Researcher: The target is an HTH hxlR-type domain-containing protein from Pseudomonadota.

Its sequence is: MLRENGEEDPEDCRALSEILGRIGDRWTILIVGALNGEPMRFNQIRRTMDGISQRMLTLTLRGLERDGLVTRTQYPTNPPSVEYALTARGRLLLVPLTALAQWAQEHRVEIELSRQIFDERSEVDVKTPVSFADHRFHRISHIGN

The starting minibinder is: SLKDYFESIIDYLQSNYDIPDELIEKFKKKIKEKIIDKYGEKFNEKHRKEFGEFALKAISKDVYEKYKDDLEGFLNDILEKFVKKFKEILN

Structure prediction before any mutation:
């Protein structure tokens, strides 16, 4: 598409990158998953997600609505209420996001073990000043934070 | 219940306006202390109907626009109006 001739359309690459960045956000994944069932109110969504700020939830929901993946419905009730639900296109997103979530769940323990082995090996290699293979495990940012 | 009623109001405010977490938490605390704790057992369907039209006006976008970037002022205005109205209908 954009790679082999070195002449890509920067607008297509940027546009795809922006979509993938929004879809790949952990809060987006969790919010889309939470909305799989019934429509939910703002604080119902927030209570399913440990640690999300009100601003982050607002920004994420607004972005999902702007992308046509979520609808926001305001009901003329007393008191007024607002509910969020997946659109048809948003439901299609559940398939790839569910696959990602399942992969992460299935491999979580092994990933954590791998990280522990890496960190312990880096400490051992530092303490035993031998291996040239230990050299460059600096402080590493983890996924999700 | 009156607690559930104000949870819906707060959902509405958070969904419609960009209110910082610290301001909304202050507002929740004041609503609990000044309204829910005092009137929660007295609040019934007749009060709900009378209060509802008033509340809708007080939290409206038209009122919000008068305050614009003074969200604390907006929430304080709502609180004062709600406290006064509850005194009128439940006292």
């Amino acid at each position: 598409m954009l790679r082999e001739n070195g002449e890509e359309d920067p607008e297509d690459c940027r546009a795809l990158s922006e979509i993938l960045g929004r879809i790949g956000d952990r809060w987006t994944i969790l919010i889309v998953g939470a909305l799989n069932g019934e429509p939910m109110r703002f604080n119902q969504i927030r209570r399913t997600m440990d640690g999300i700020s009100q601003r982050m939830l607002t920004l994420t929901l607004r972005g999902l609505e702007r992308d046509g993946l979520v609808t926001r419905t305001q009901y003329p009730t007393n008191p007024p209420s607002v509910e969020y639900a997946l659109t048809a296109r948003g439901r299609l997103l559940l398939v790839p996001l569910t696959a990602l979530a399942q992969w992460a769940q299935e491999h979580r323990v092994e990933i954590e073990l791998s990280r522990q082995i890496f960190d312990e090996r880096s400490e051992v290699d530092v303490k035993t000043p031998v291996s040239f293979a230990d050299h460059r495990f600096h402080r590493i940012s983890h996924i999700g934070n | 219940s009156l607690k559930d009623y104000f949870e819906s109001i707060i959902d509405y405010l958070q969904s419609n306006y960009d209110i910082p977490d610290e301001l909304i938490e202050k507002f929740k605390k004041k609503i609990k202390e000044k309204i829910i704790d005092k009137y929660g057992e007295k609040f019934n369907e007749k009060h709900r109907k009378e209060f509802g039209e008033f509340a809708l006006k007080a939290i409206s976008k038209d009122v919000y626009e008068k305050y614009k970037d003074d969200l604390e002022g907006f929430l304080n205005d709502i609180l004062e109006k709600f406290v006064k109205k509850f005194k009128e209908i439940l006292n």

Modeller: Every structure and outcome here is computed, and none rests on a binding measurement.

Researcher: The first step is D11N in the binder. What happens?

Modeller: It is predicted to be very harmful. D11 forms a salt bridge with the target's R41 and hydrogen bonds to the side chain and backbone of its N43. With asparagine, no reliable binding pose emerges. The two side chains are similar in size, so the lost negative charge is the likely cause.

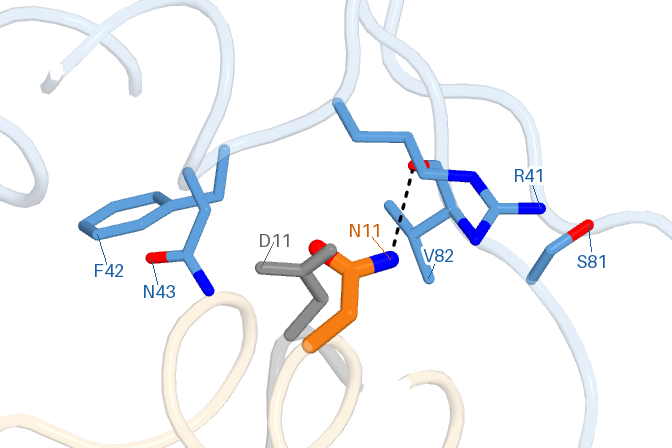
D11N near target R41, F42 and N43, with the old side chain gray, the new one orange and target residues blue. Only one of the repeated predictions is pictured each time, with dashes for its possible hydrogen bonds; the text counts only contacts that most of the models share.

Researcher: What about Y12E/D18I/K49L?

Modeller: The calculation disfavors it, so the starting design remains the reference. Binder Y12 rests against target Q74 and P80, D18 pairs with target R62, and K49 only grazes target N78. The variant's placement is uncertain, and the three changes cannot be judged separately.

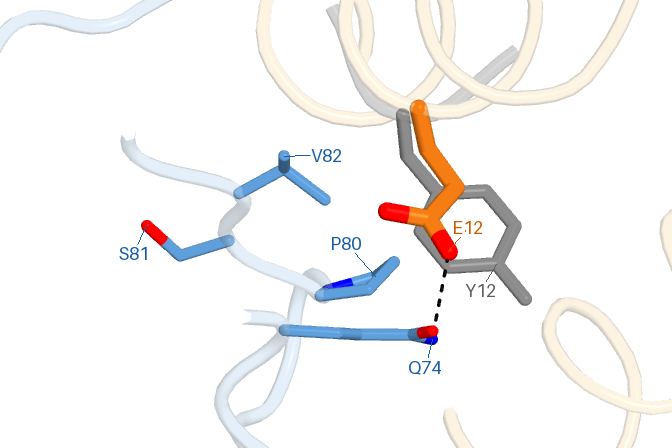
Y12E beside target Q74, P80 and V82.

Researcher: And D11E/Y12M/Q14L?

Modeller: That underperforms badly in silico, again without a dependable pose. It lengthens the acid at binder position 11, removes the ring at 12, and takes away the Q14 amide that hydrogen bonds to target N43. Any of these could contribute.

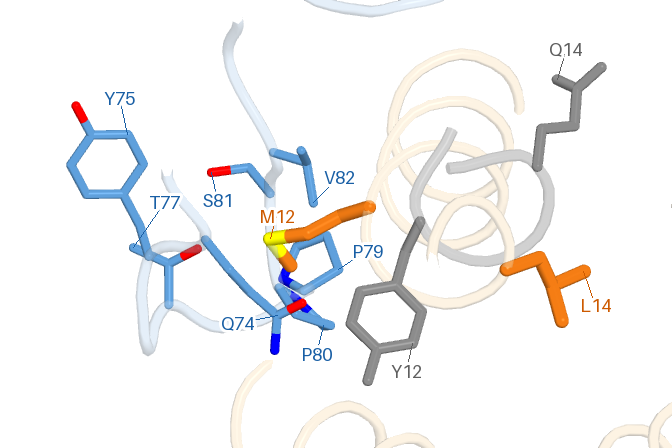
Y12M and Q14L laid onto the earlier design's pose, near target Q74, P79, P80 and V82.

Researcher: How does D18I do alone?

Modeller: It is predicted to bind more tightly and becomes the reference. This loop residue gives up its salt bridge with target R62 and instead nestles against R55, T58, L59 and R62. Arginines have hydrocarbon stems beneath their charged tips, and covering this partly nonpolar patch seems worth more than the ion pair. The trouble with the earlier combination therefore probably involved Y12E or K49L.

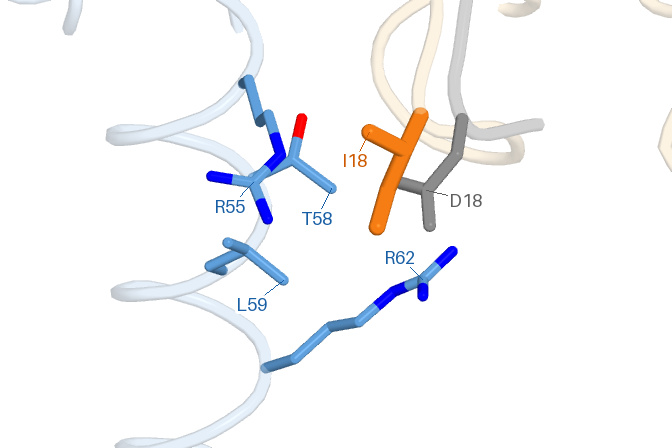
D18I among target R55, T58, L59 and R62.

Researcher: Next is S15R, in the binder's first helix.

Modeller: Expect sharply reduced affinity. The small serine sits against target F42, V82 and Y84. Arginine keeps touching F42 and V82 and reaches the backbone of P80, but brings a positive charge close to target R72. The pose shifts, and binder Y5 loses its hold on target N78 and P79. Both bulk and repulsion are plausible causes.

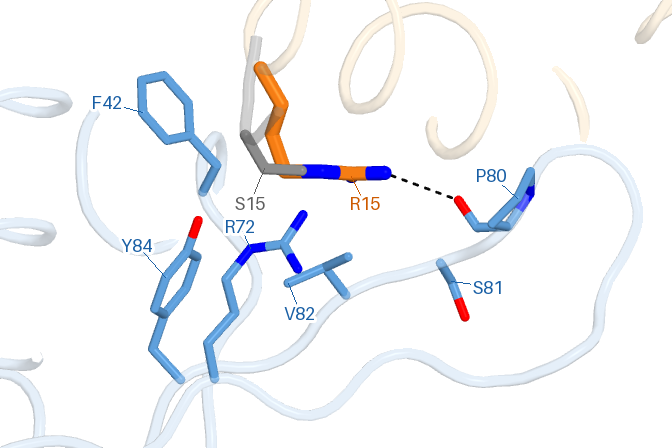
S15R near target F42, R72, P80 and V82.

Researcher: What does L13I do?

Modeller: It is predicted to be helpful and joins the reference. Neither side chain makes a lasting contact with the target, so contacts do not explain the gain. An effect on the binder's own packing is possible.

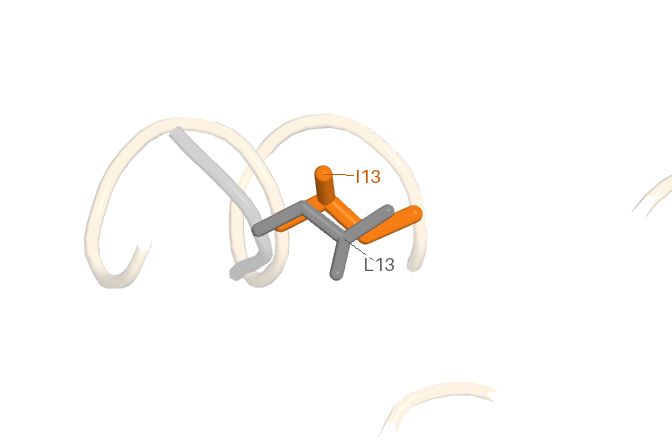
L13I, with no target residue close enough to be drawn.

Researcher: And I19T, in the loop?

Modeller: The calculation strongly disfavors it. Binder I19 hydrogen bonds to target Q54 through its backbone. Threonine also bonds to Q54, but the backbone bonds from binder Q14 and Y17 to that residue disappear, while Q14 finds other bonds. A nonpolar side chain here may help hold the loop in shape.

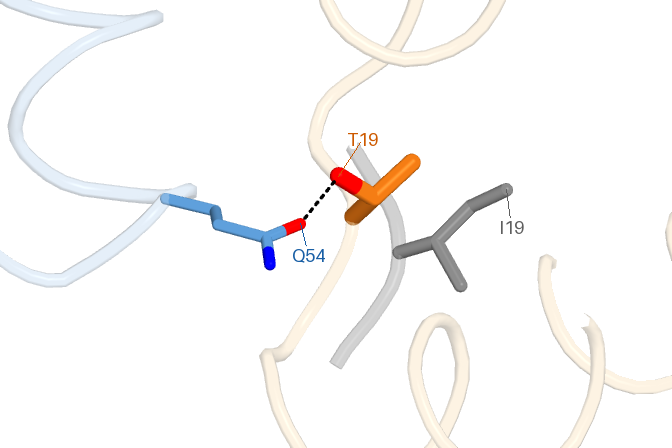
I19T beside target Q54.

Researcher: Now Y5F/I18M/D21E.

Modeller: This variant is predicted to bind much more weakly. Binder M18 still touches target R55 and T58, and E21 keeps the salt bridge to target R46. F5 stays on target P79 but, lacking the hydroxyl, loses the hydrogen bond and packing with N78. The backbone of binder R48 also loses a bond to N78. That makes Y5F a suspect, though it is not isolated.

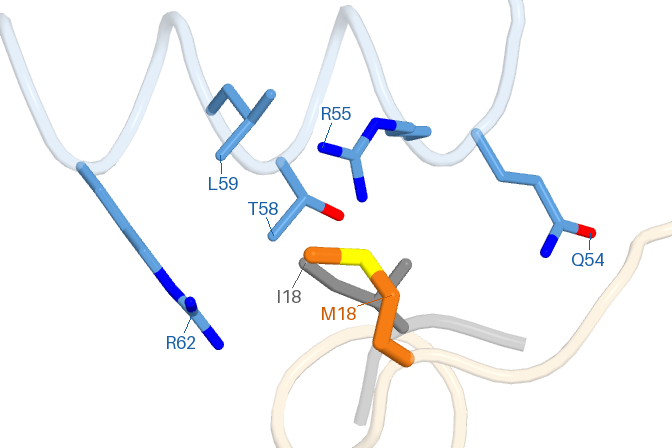
I18M among target R55, T58, L59 and R62.

Researcher: What comes of Y5K/S15D/I19R?

Modeller: It is predicted to be severely harmful, and no credible pose is found. Charges replace the tyrosine on target N78 and P79, the serine against target F42 and V82, and the loop isoleucine by target Q54. Charged groups are costly to bury, but the blame cannot be assigned to any one.

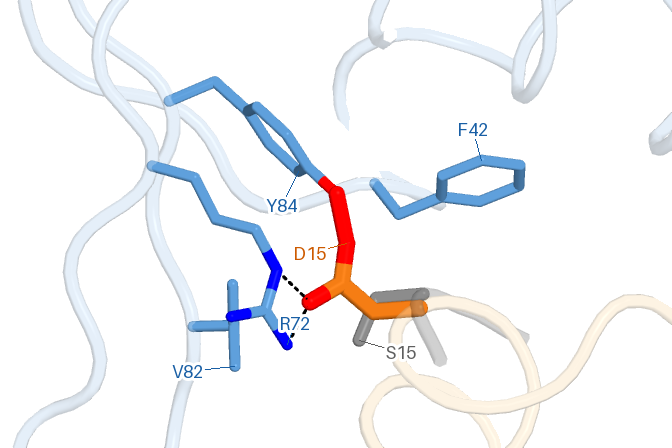
S15D near target F42, R72, V82 and Y84.

Researcher: How about Y12R?

Modeller: It underperforms in silico by a wide margin. Binder Y12 hydrogen bonds to target Q74 and lies across Q74, P80 and V82. Arginine keeps the Q74 contacts and adds a bond to the backbone of target Y75, but leaves P80 and V82. The flat ring probably covers that nonpolar surface in a way a flexible, charged chain cannot.

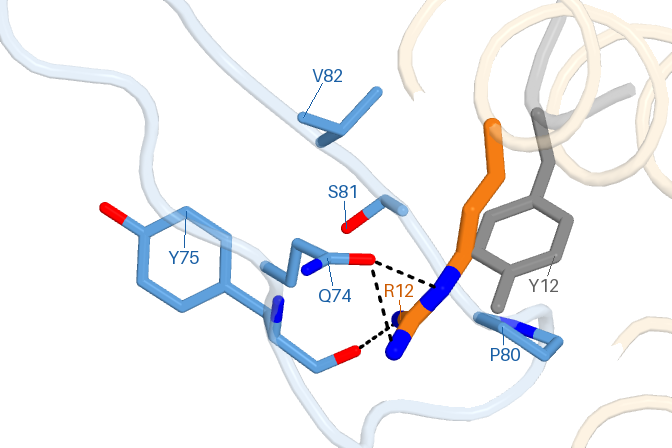
Y12R near target Q74, Y75, P80 and V82.

Researcher: Then comes I9M/N16T/I19L.

Modeller: The calculation favors it, and all three changes enter the reference. Binder M9 rests on target P79 as isoleucine did. T16 keeps the hydrogen bond to target R72 and adds one from its backbone to R62. L19 loses its backbone bond to target Q54 and only brushes Q54 and R55. Nearby, binder Q14 and S15 gain bonds to Q54 and R72 respectively, while some others are lost. The credit belongs to the set.

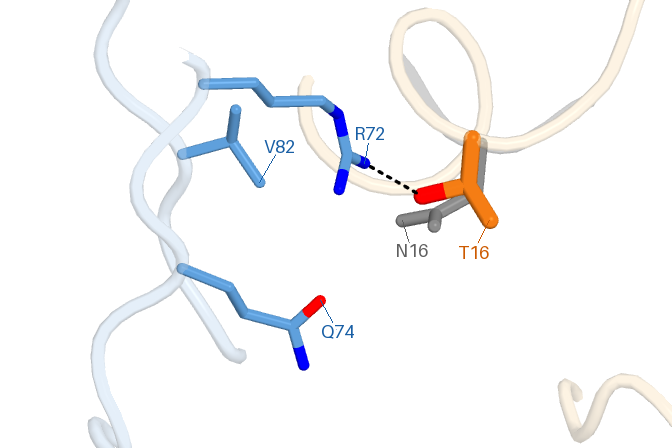
N16T beside target R72, Q74 and V82.

Researcher: What about K30L/R48Y/F54I, in the binder's second and third helices?

Modeller: Affinity is expected to drop steeply. Binder Y48 keeps its backbone hydrogen bond to target N78 but loses the one arginine made to N78's backbone. Binder positions 30 and 54 have no consistent target contact before or after, so the interface says little about why the loss is so large.

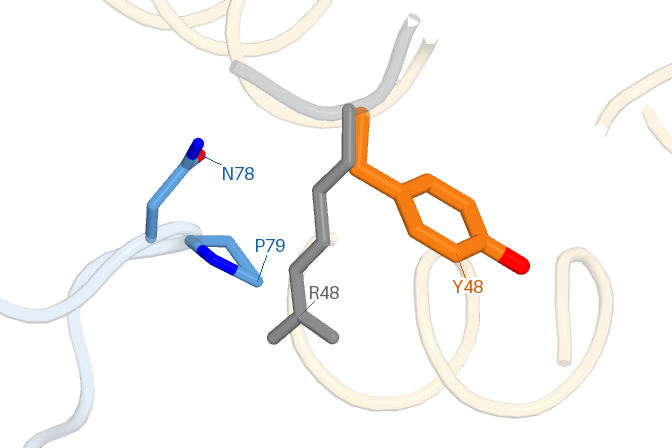
R48Y near target N78 and P79.

Researcher: And Y12Q/Q14L/I18L?

Modeller: It is heavily disfavored by the calculation, with no trustworthy pose. The binder loses the ring on target P80 and V82 and the amide that bonds to target N43 and Q54, and the side chain on the L59 patch changes shape. Their separate costs are unknown.

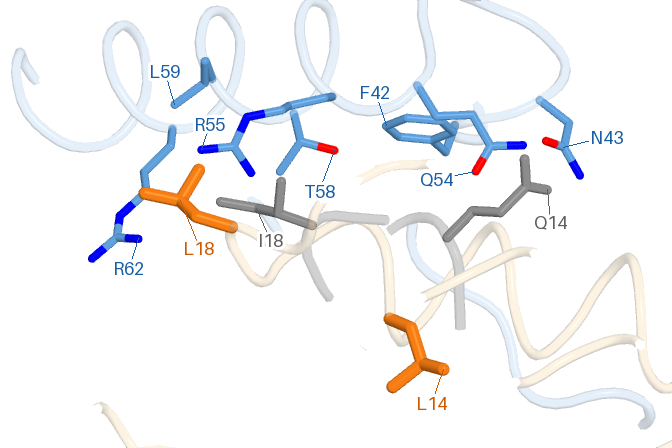
I18L and Q14L near target F42, N43, Q54, R55, L59 and R62.

Researcher: What does R48Y do by itself?

Modeller: It is predicted to be harmless but no improvement, so the reference keeps R48. The binder's backbone bond to target N78 survives, and the arginine's additional bond seems dispensable. The earlier loss then points to K30L, F54I or the combination, perhaps through the binder's fold.

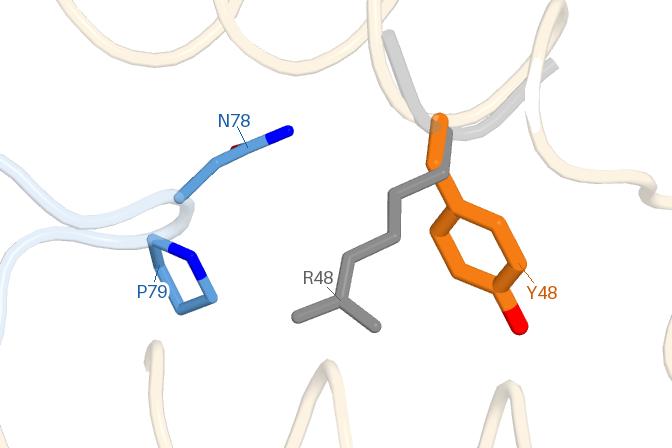
R48Y alone, beside target N78 and P79.

Researcher: Next, Y5I.

Modeller: Much weaker binding is predicted. Isoleucine still touches target P79, but loses both the hydrogen bond and the packing with N78. Binder S8 and S15 also slip off target P79 and V82. Phenylalanine lost the same N78 contacts, which suggests that this site needs tyrosine's reach and hydroxyl.

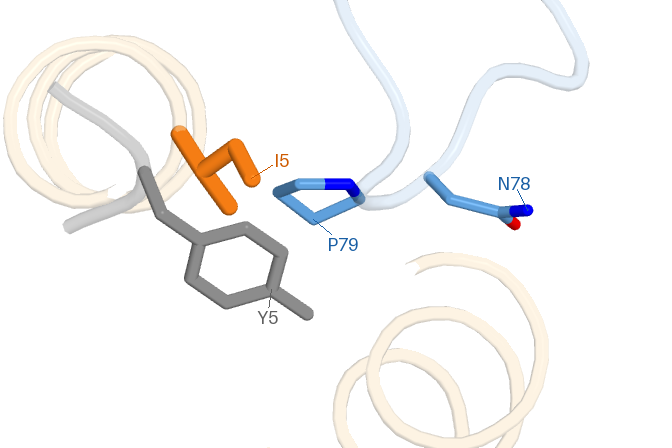
Y5I beside target N78 and P79.

Researcher: How does R48Y/L56N/V63D fare?

Modeller: It performs about level with the reference in silico and is not kept. Binder Y48 behaves as before, N56 barely reaches the target P80 that leucine leaned on, and position 63 stays out of steady contact. The L56 contact looks minor, though new contacts from binder Y17, L19 and I24 to target Q54 could offset its loss.

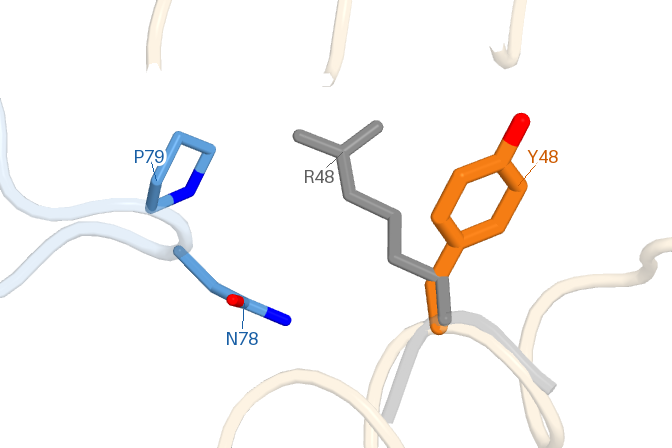
R48Y from the combined variant, near target N78 and P79.

Researcher: And Q14L alone?

Modeller: It is expected to reduce affinity. Leucine still lies against target F42 and Q54, and its backbone bonds to T58, but the hydrogen bonds to N43 and Q54 are gone. Glutamine probably suits this mixed surface because it can both pack and bond. The loss is milder than in either combination containing Q14L, so their other changes probably mattered too.

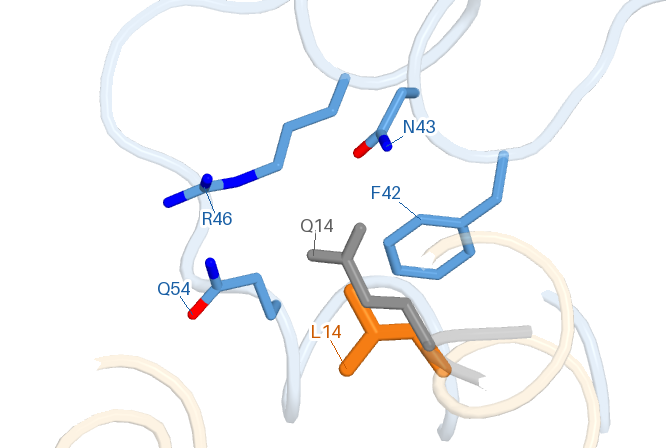
Q14L near target F42, N43, R46 and Q54.

Researcher: What about K87E, in the binder's fifth helix?

Modeller: The prediction is essentially neutral, and the reference stands. Neither residue has a stable target contact. Binder Y17 gains a backbone bond to target Q54, with no evident benefit.

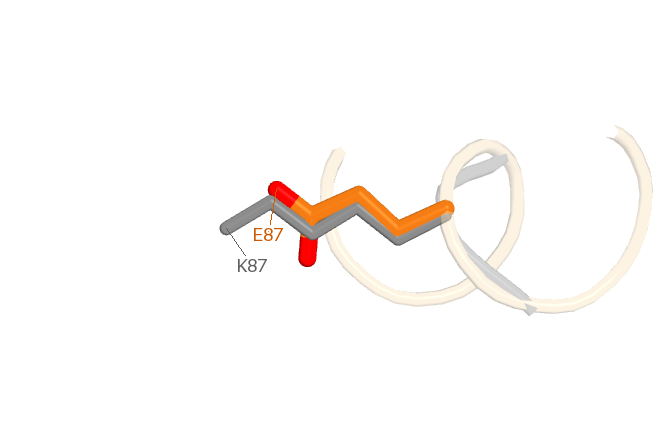
K87E, with no target residue near enough to be drawn.

Researcher: Which design is best overall?

Modeller: The one carrying I9M/L13I/N16T/D18I/I19L. It is predicted to bind far more tightly than the start, with a confidently modelled interface.

Its sequence is: SLKDYFESMIDYIQSTYILPDELIEKFKKKIKEKIIDKYGEKFNEKHRKEFGEFALKAISKDVYEKYKDDLEGFLNDILEKFVKKFKEILN

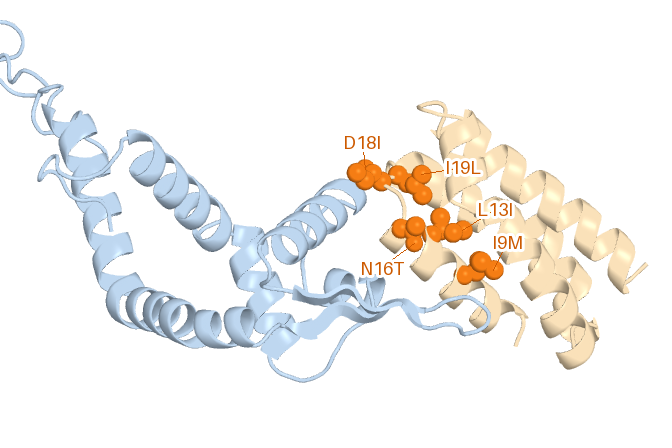
The whole final complex, with the target pale blue, the binder pale orange and side chains that differ from the start as orange spheres.

Researcher: So what does this target want from a binder?

Modeller: The predictions favor an interface carried by the binder's first helix and the following loop. They favor tyrosine at 5 for target N78 and P79, aspartate at 11 by R41 and N43, and an aromatic ring at 12 over Q74, P80 and V82. Position 14 prefers glutamine, bonding to N43 and Q54, and 15 a small serine against F42, V82 and Y84. At 18, isoleucine on the R55, T58, L59 and R62 patch is favored over an acid. Binder D21 pairs with target R46, though its value is not isolated.

The best design also has nonpolar side chains at 9, 13 and 19 and threonine at 16, while positions 48 and 87 tolerate the changes tried. The calculations argue against neutralizing D11, replacing either tyrosine, removing the amide at 14, putting a bulky positive residue at 15 beside target R72, or placing polar threonine at 19.